# Redesigning a nanobody against a Chitinophagales protein

The target is a carboxypeptidase regulatory-like domain-containing protein from Chitinophagales.

Target sequence: MKRNLIPFALIVFLFSSMSACENGPGEGGTSTIKGKIFIQNYNGSGNLVSEYYAPEERVYIIYGDADFYGNDTRTSYDGTYEFQYLRKGSYTVFAYSDCDTCASGTEAIKAMTEITDNHSTVELPDIILKR

Starting nanobody, numbered sequentially along the chain: EVQLVESGGGLVQAGESLRLSCAASGSISKFHIMGWYRQPPGKQREGVAAILSDGDTFYAESVKGRFAISKANAKNTVYLQMNSLRPEDTAVYYCKVDISSDEYWGQGTQVTVSS

This is the structural model for those sequences.
Amino acid sequence: MKRNLIPFALIVFLFSSMSACENGPGEGGTSTIKGKIFIQNYNGSGNLVSEYYAPEERVYIIYGDADFYGNDTRTSYDGTYEFQYLRKGSYTVFAYSDCDTCASGTEAIKAMTEITDNHSTVELPDIILKR
Amino acid sequence: EVQLVESGGGLVQAGESLRLSCAASGSISKFHIMGWYRQPPGKQREGVAAILSDGDTFYAESVKGRFAISKANAKNTVYLQMNSLRPEDTAVYYCKVDISSDEYWGQGTQVTVSS
Repeated sequence: MKRNLIPFALIVFLFSSMSACENGPGEGGTSTIKGKIFIQNYNGSGNLVSEYYAPEERVYIIYGDADFYGNDTRTSYDGTYEFQYLRKGSYTVFAYSDCDTCASGTEAIKAMTEITDNHSTVELPDIILKR
Repeated sequence: EVQLVESGGGLVQAGESLRLSCAASGSISKFHIMGWYRQPPGKQREGVAAILSDGDTFYAESVKGRFAISKANAKNTVYLQMNSLRPEDTAVYYCKVDISSDEYWGQGTQVTVSS
């Protein structure tokens, strides 16, 4: 380690201490948001042909009022998604559903929540996606 | 199976503009999110701009007000207009498209901004 440096080691500790002064939503906390993705598949006639908690579905999270989503994850075998290590604050979780009336053919389904406690788990209602 | 081809990268001076294009082959009729990511030298890949299927846009704070993402549905193409370029914008820029459960990446285009 160069100089083994009180400047660099101290800078790292000082930056870590200054980072510990972070407040608001984002990574670096001790709480979790979780939930499940439930998919309903329709045929061309508009009839429901299958439905299930879906593995491997992409889910996105926005930290507070950030202008870019902060992370994404995929659902596990039972349709559960988790975003771990979160600070207190507001969050938006979203995933995509088919939308026959939308120009793109899809739309974001959003769920908003707030983490108010450290070391907590917030479970969102099922996000229901049409396919 | 979607293939993405980026173009429009190059070497420019600080303060100049570039427009990146990402042409998609294959079906993107039901894309969820399209966007641009960049990897600066020696750093992790980071998000730059994204456009959702509903038209909502996201921008990294470092590019907000200088960069603009848009799409041309008739051409299956997403664009990144990059104005007021800075040396710290130097990176390989990647196009990404999320469709259903899948994500597709382009091979990247180099943008270099000299001071």

All structures and binding outcomes here are computed predictions, with no experiments behind them.

(1) What does S100R do in the binder's CDR3, where serine only grazes target R131? The variant ranks lower and is dropped. It cannot be placed reliably on the target, so there are no contacts to explain the loss.

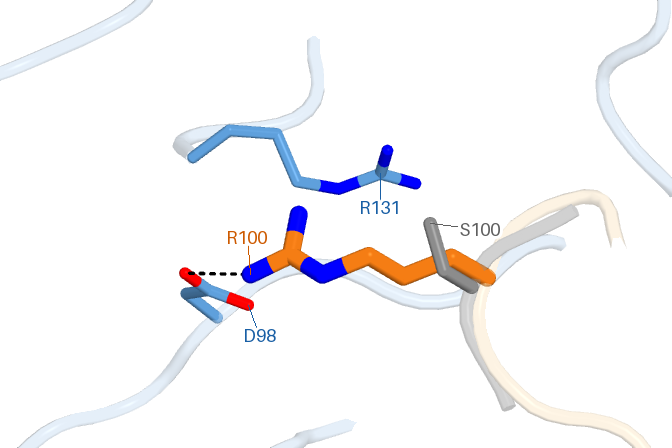
S100R near target D98 and R131, with the old side chain gray, the new one orange and target residues blue. Throughout, dashed lines are the polar contacts of just the one model drawn; a bond that most other predictions lack is treated as absent in the text.

(2) What about H32Y, F58M and E103I together? Binder H32 rests on target Y96 and T106, while F58 covers target I62, D67, F68, Y69 and F94. Binder E103 pairs with target R58 but sits near the acidic D72. The predicted gain is large, making this the best design so far. Y32 adds a hydrogen bond to target R131, M58 meets target I62, F68 and Y69, and I103 leans on target R58. Relieving charge repulsion may help, though this trial cannot apportion credit.

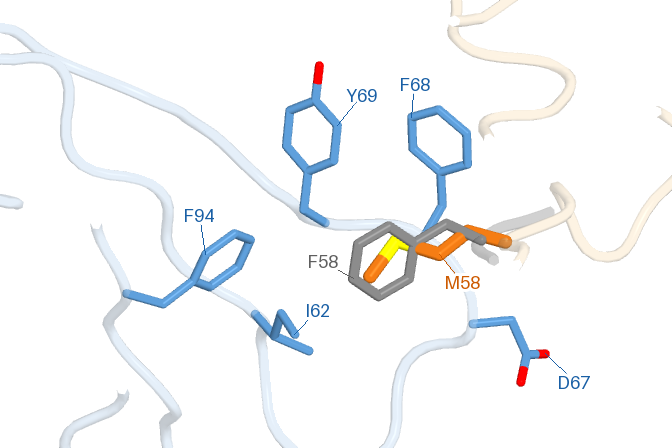
F58M with target I62, D67, F68, Y69 and F94.

(3) What if M58F restores the ring where methionine touches target I62, F68 and Y69? The design ranks far lower, so M58 stays. Phenylalanine now reaches only target D67 and F68, suggesting that a flexible chain fits this hydrophobic patch better.

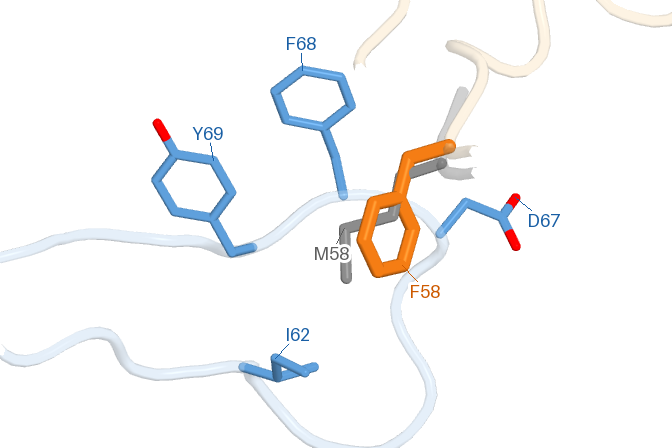
M58F with target I62, D67, F68 and Y69.

(4) How do I33V, L52I and S53F fare? Binder I33 sits against target Y60, Y69 and Y96, L52 brushes target Y96, and S53 hydrogen-bonds to target S104 and T106. The set is predicted to impair binding severely and is discarded. No dependable complex emerges, leaving the responsible substitution unclear.

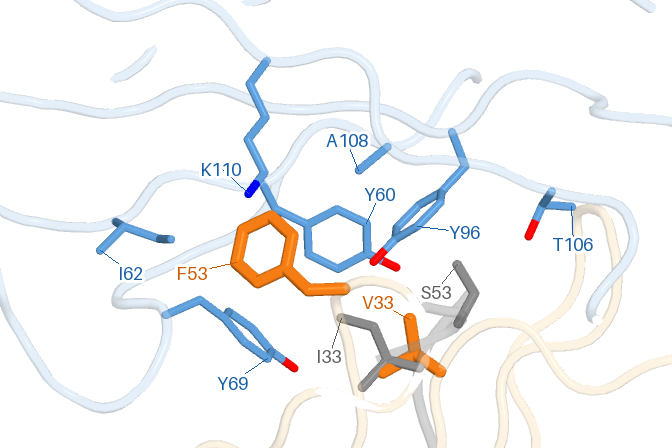
S53F and I33V laid onto the earlier design's pose, near target Y60, Y69, Y96 and T106.

(5) What does L52I do alone, given leucine's faint contact with target Y96? The predicted effect is strongly negative, and leucine stays. The binding position is again uncertain. Branching next to the backbone might disturb CDR2, but the contacts do not explain the result.

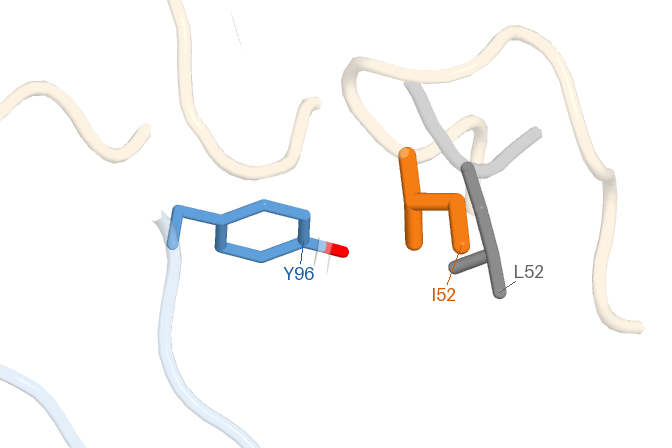
L52I beside target Y96.

(6) How does S100R behave in the best design so far, where serine lightly touches target R58? This time it is predicted to improve binding and is kept. R100 makes a salt bridge with target D98 and a backbone hydrogen bond to target R58, and lies against target R131 despite their like charges. Binder K96 and I99 also gain links to target D72 and R58, respectively. Arginine's value apparently depends on the substitutions from trial 2.

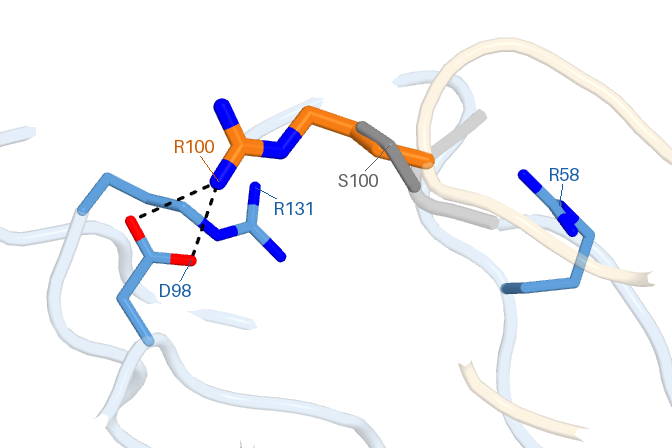
S100R with target R58, D98 and R131.

(7) What happens with I33T, where isoleucine nestles among target Y60, Y69, F94 and Y96? The predicted loss is large, so I33 remains. The variant has no convincing placement, plausibly because a smaller, polar side chain suits this aromatic cluster poorly.

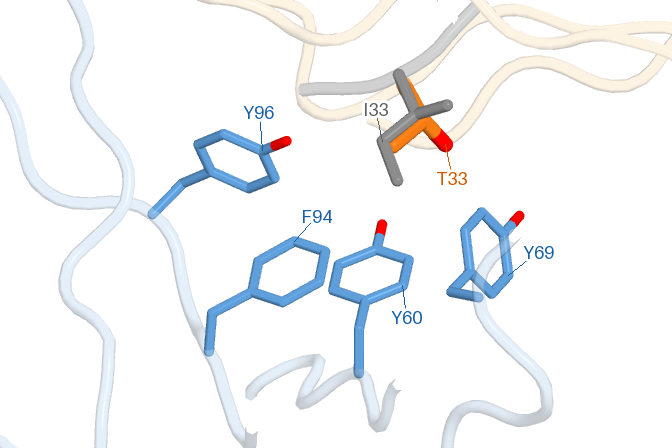
I33T among target Y60, Y69, F94 and Y96.

(8) And S53D, where serine touches target Y96 and hydrogen-bonds to target S104 and T106? It is predicted to diminish binding sharply and is rejected. The modelled complex is unreliable, but aspartate's charge and extra bulk may be hard to accommodate where a small hydroxyl fits.

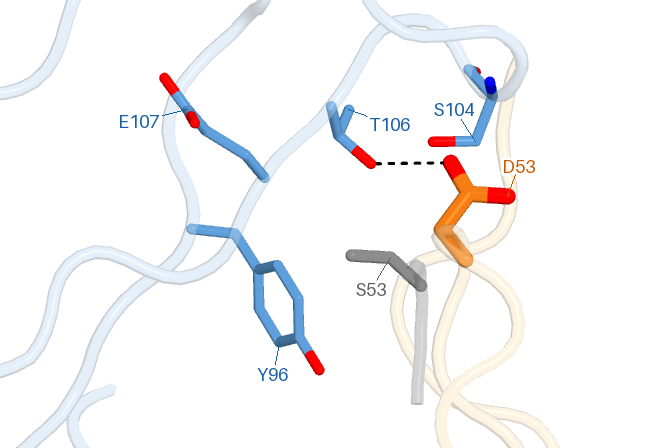
S53D with target Y96, S104, T106 and E107.

(9) What comes of combining Y32H, A50S and D98Y? Binder Y32 contacts target Y96 and T106, A50 touches target F68, and the binder's D98 hydrogen-bonds to target Y60. The combination ranks far lower and is set aside. H32 bonds to target Y60, S50 still meets target F68, and Y98 bonds to target Y69 and D72. However, binder I33 loses target Y96, and binder K96 loses target Y69 and D72. The new contacts may be displacing more useful ones.

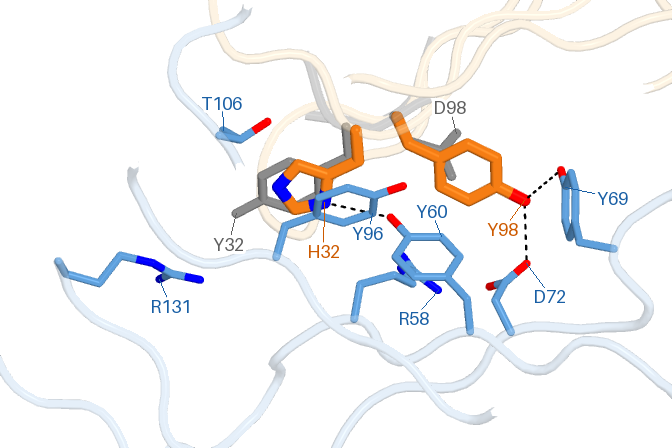
Y32H and D98Y with target R58, Y60, Y69, D72 and Y96.

(10) Where do S53G, D98T and I99W lead? Binder S53 hydrogen-bonds to target S104 and T106, binder D98 to target Y60, and I99's backbone to target R58. The result is a large predicted loss, and none is kept. With no trustworthy structure, lost side-chain hydrogen bonds and tryptophan's bulk are both only possible causes.

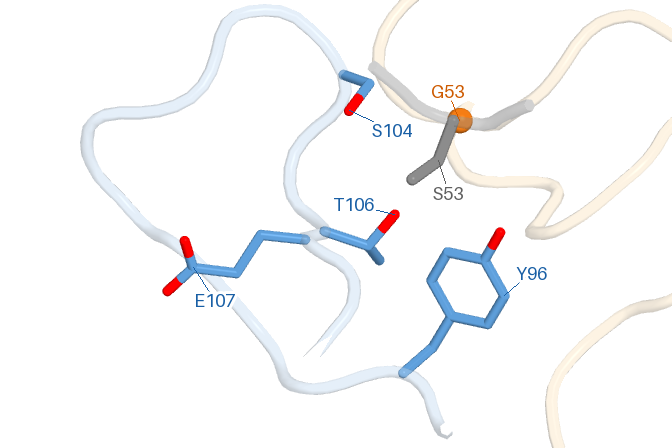
S53G laid onto the earlier design's pose, near target Y96, S104, T106 and E107.

(11) What does F31W change in CDR1, where phenylalanine's only contact is a backbone hydrogen bond to target T106? It is predicted to boost binding and is carried forward. W31 keeps that bond, rests on target S104 and bonds to its backbone. Binder K30 also settles against target D98, although binder K96 loses its salt bridge. The larger ring may seat CDR1 better against the target's loop.

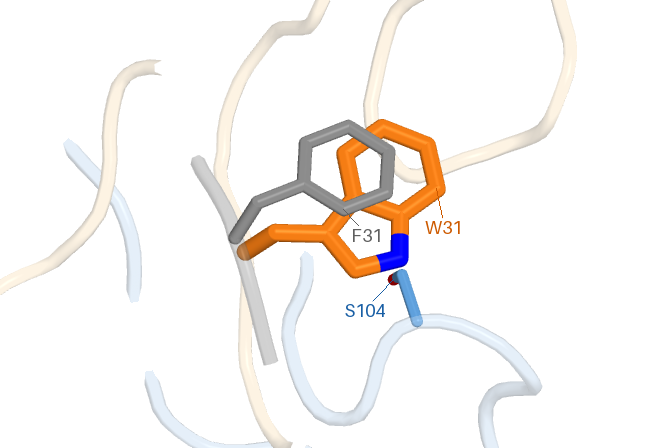
F31W beside target S104.

(12) How about K30Y, I99V and R100F? Binder K30 and R100 both form salt bridges with target D98, and I99's backbone bonds to target R58. The variant ranks far lower and is dropped. Y30 and V99 make no lasting contact, while F100 touches only target R131. Removing both positive partners of target D98 is a likely cause, though no substitution is isolated.

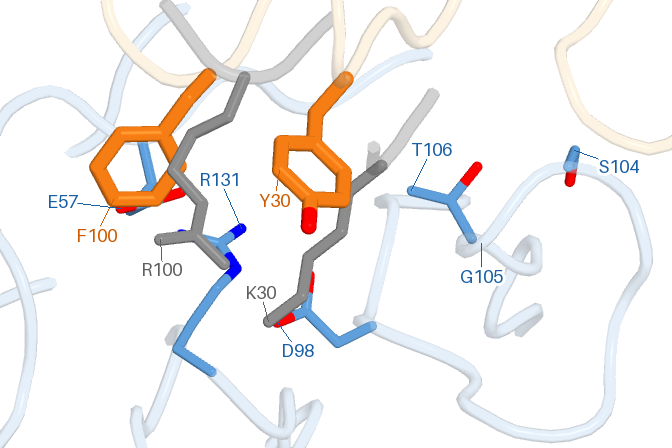
R100F and K30Y with target D98, G105 and R131 among the residues shown.

(13) What follows from Y32I, I33F and I103F? Binder Y32 lies on target Y96 and T106, I33 on target Y60, Y69 and Y96, and I103 on target R58. The predicted effect is strongly negative, so the earlier residues stay. No credible binding arrangement appears. All three replacements are hydrophobic, which suggests that shape matters too.

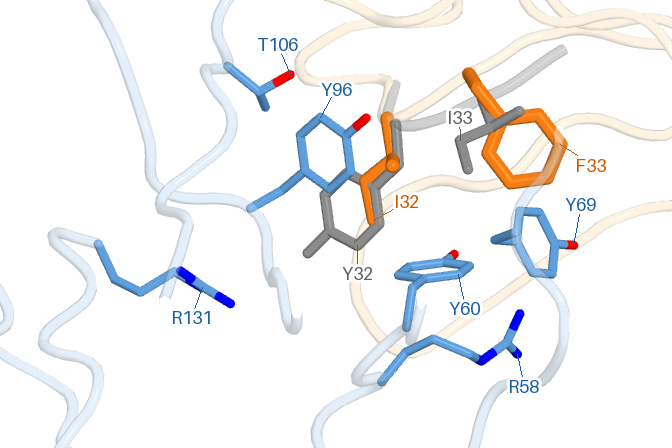
Y32I and I33F with target Y60, Y69, Y96 and T106.

(14) Does D56E matter, at a CDR2 position with no persistent target contact? Predicted binding is essentially unchanged, and D56 stays. Glutamate finds no stable partner either, which probably explains the tie.

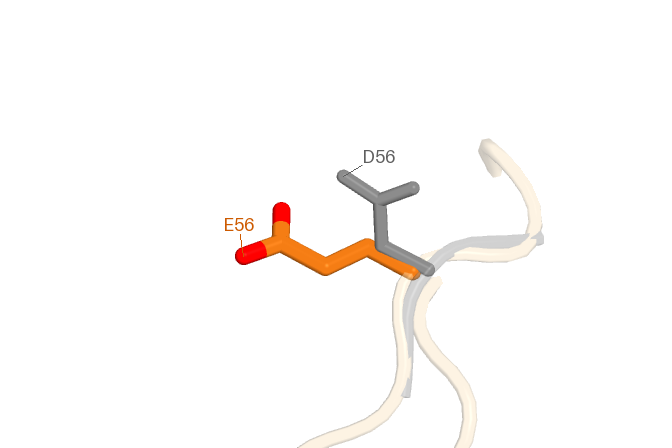
D56E, with no target residue close enough to draw.

(15) What does L52D do where leucine skims target Y96? It ranks about level, so L52 is retained. D52 hydrogen-bonds to target Y96, and binder D54 and Y59 gain bonds to target A108 and D67. Binder K30, W31 and S53 give up some contact, however, so the changes may cancel out.

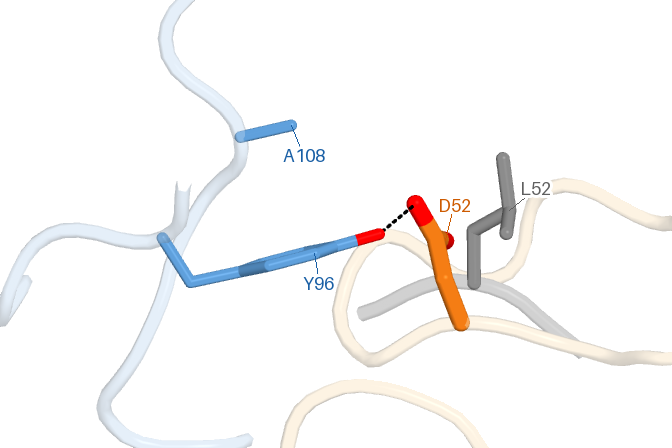
L52D with target Y96 and A108.

The best design overall carries F31W, H32Y, F58M, S100R and E103I. It ranks far higher than the start, with a confidently predicted interface.

Final sequence: EVQLVESGGGLVQAGESLRLSCAASGSISKWYIMGWYRQPPGKQREGVAAILSDGDTMYAESVKGRFAISKANAKNTVYLQMNSLRPEDTAVYYCKVDIRSDIYWGQGTQVTVSS

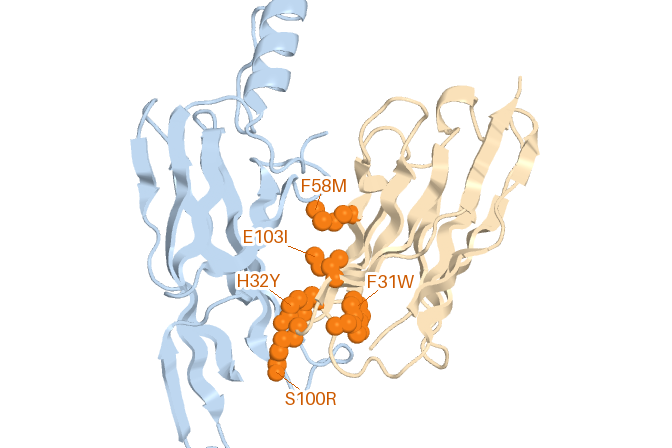
The final complex, with the target pale blue, the binder pale orange and side chains that differ from the start as orange spheres.

The predictions favor a binder that fits closely over the target's aromatic surface of Y60, F68, Y69 and Y96. That means isoleucine at binder position 33 and flexible methionine at 58, supported by binder Y37 and A50 and a hydrogen bond from binder D98. Near target S104 and T106, they favor tryptophan at 31 and a small, neutral serine at 53. Binder K30 and R100 supply positive charge to target D98, although arginine helps only once Y32, M58 and I103 are present. Binder Y32 and I103 belong to that favored combination, but neither is tested alone.

The binder substitutions to avoid are I33T, L52I, S53D and a return to F58, each a large predicted loss on its own. Aspartate at 52 and glutamate at 56 are tolerated, with no predicted gain.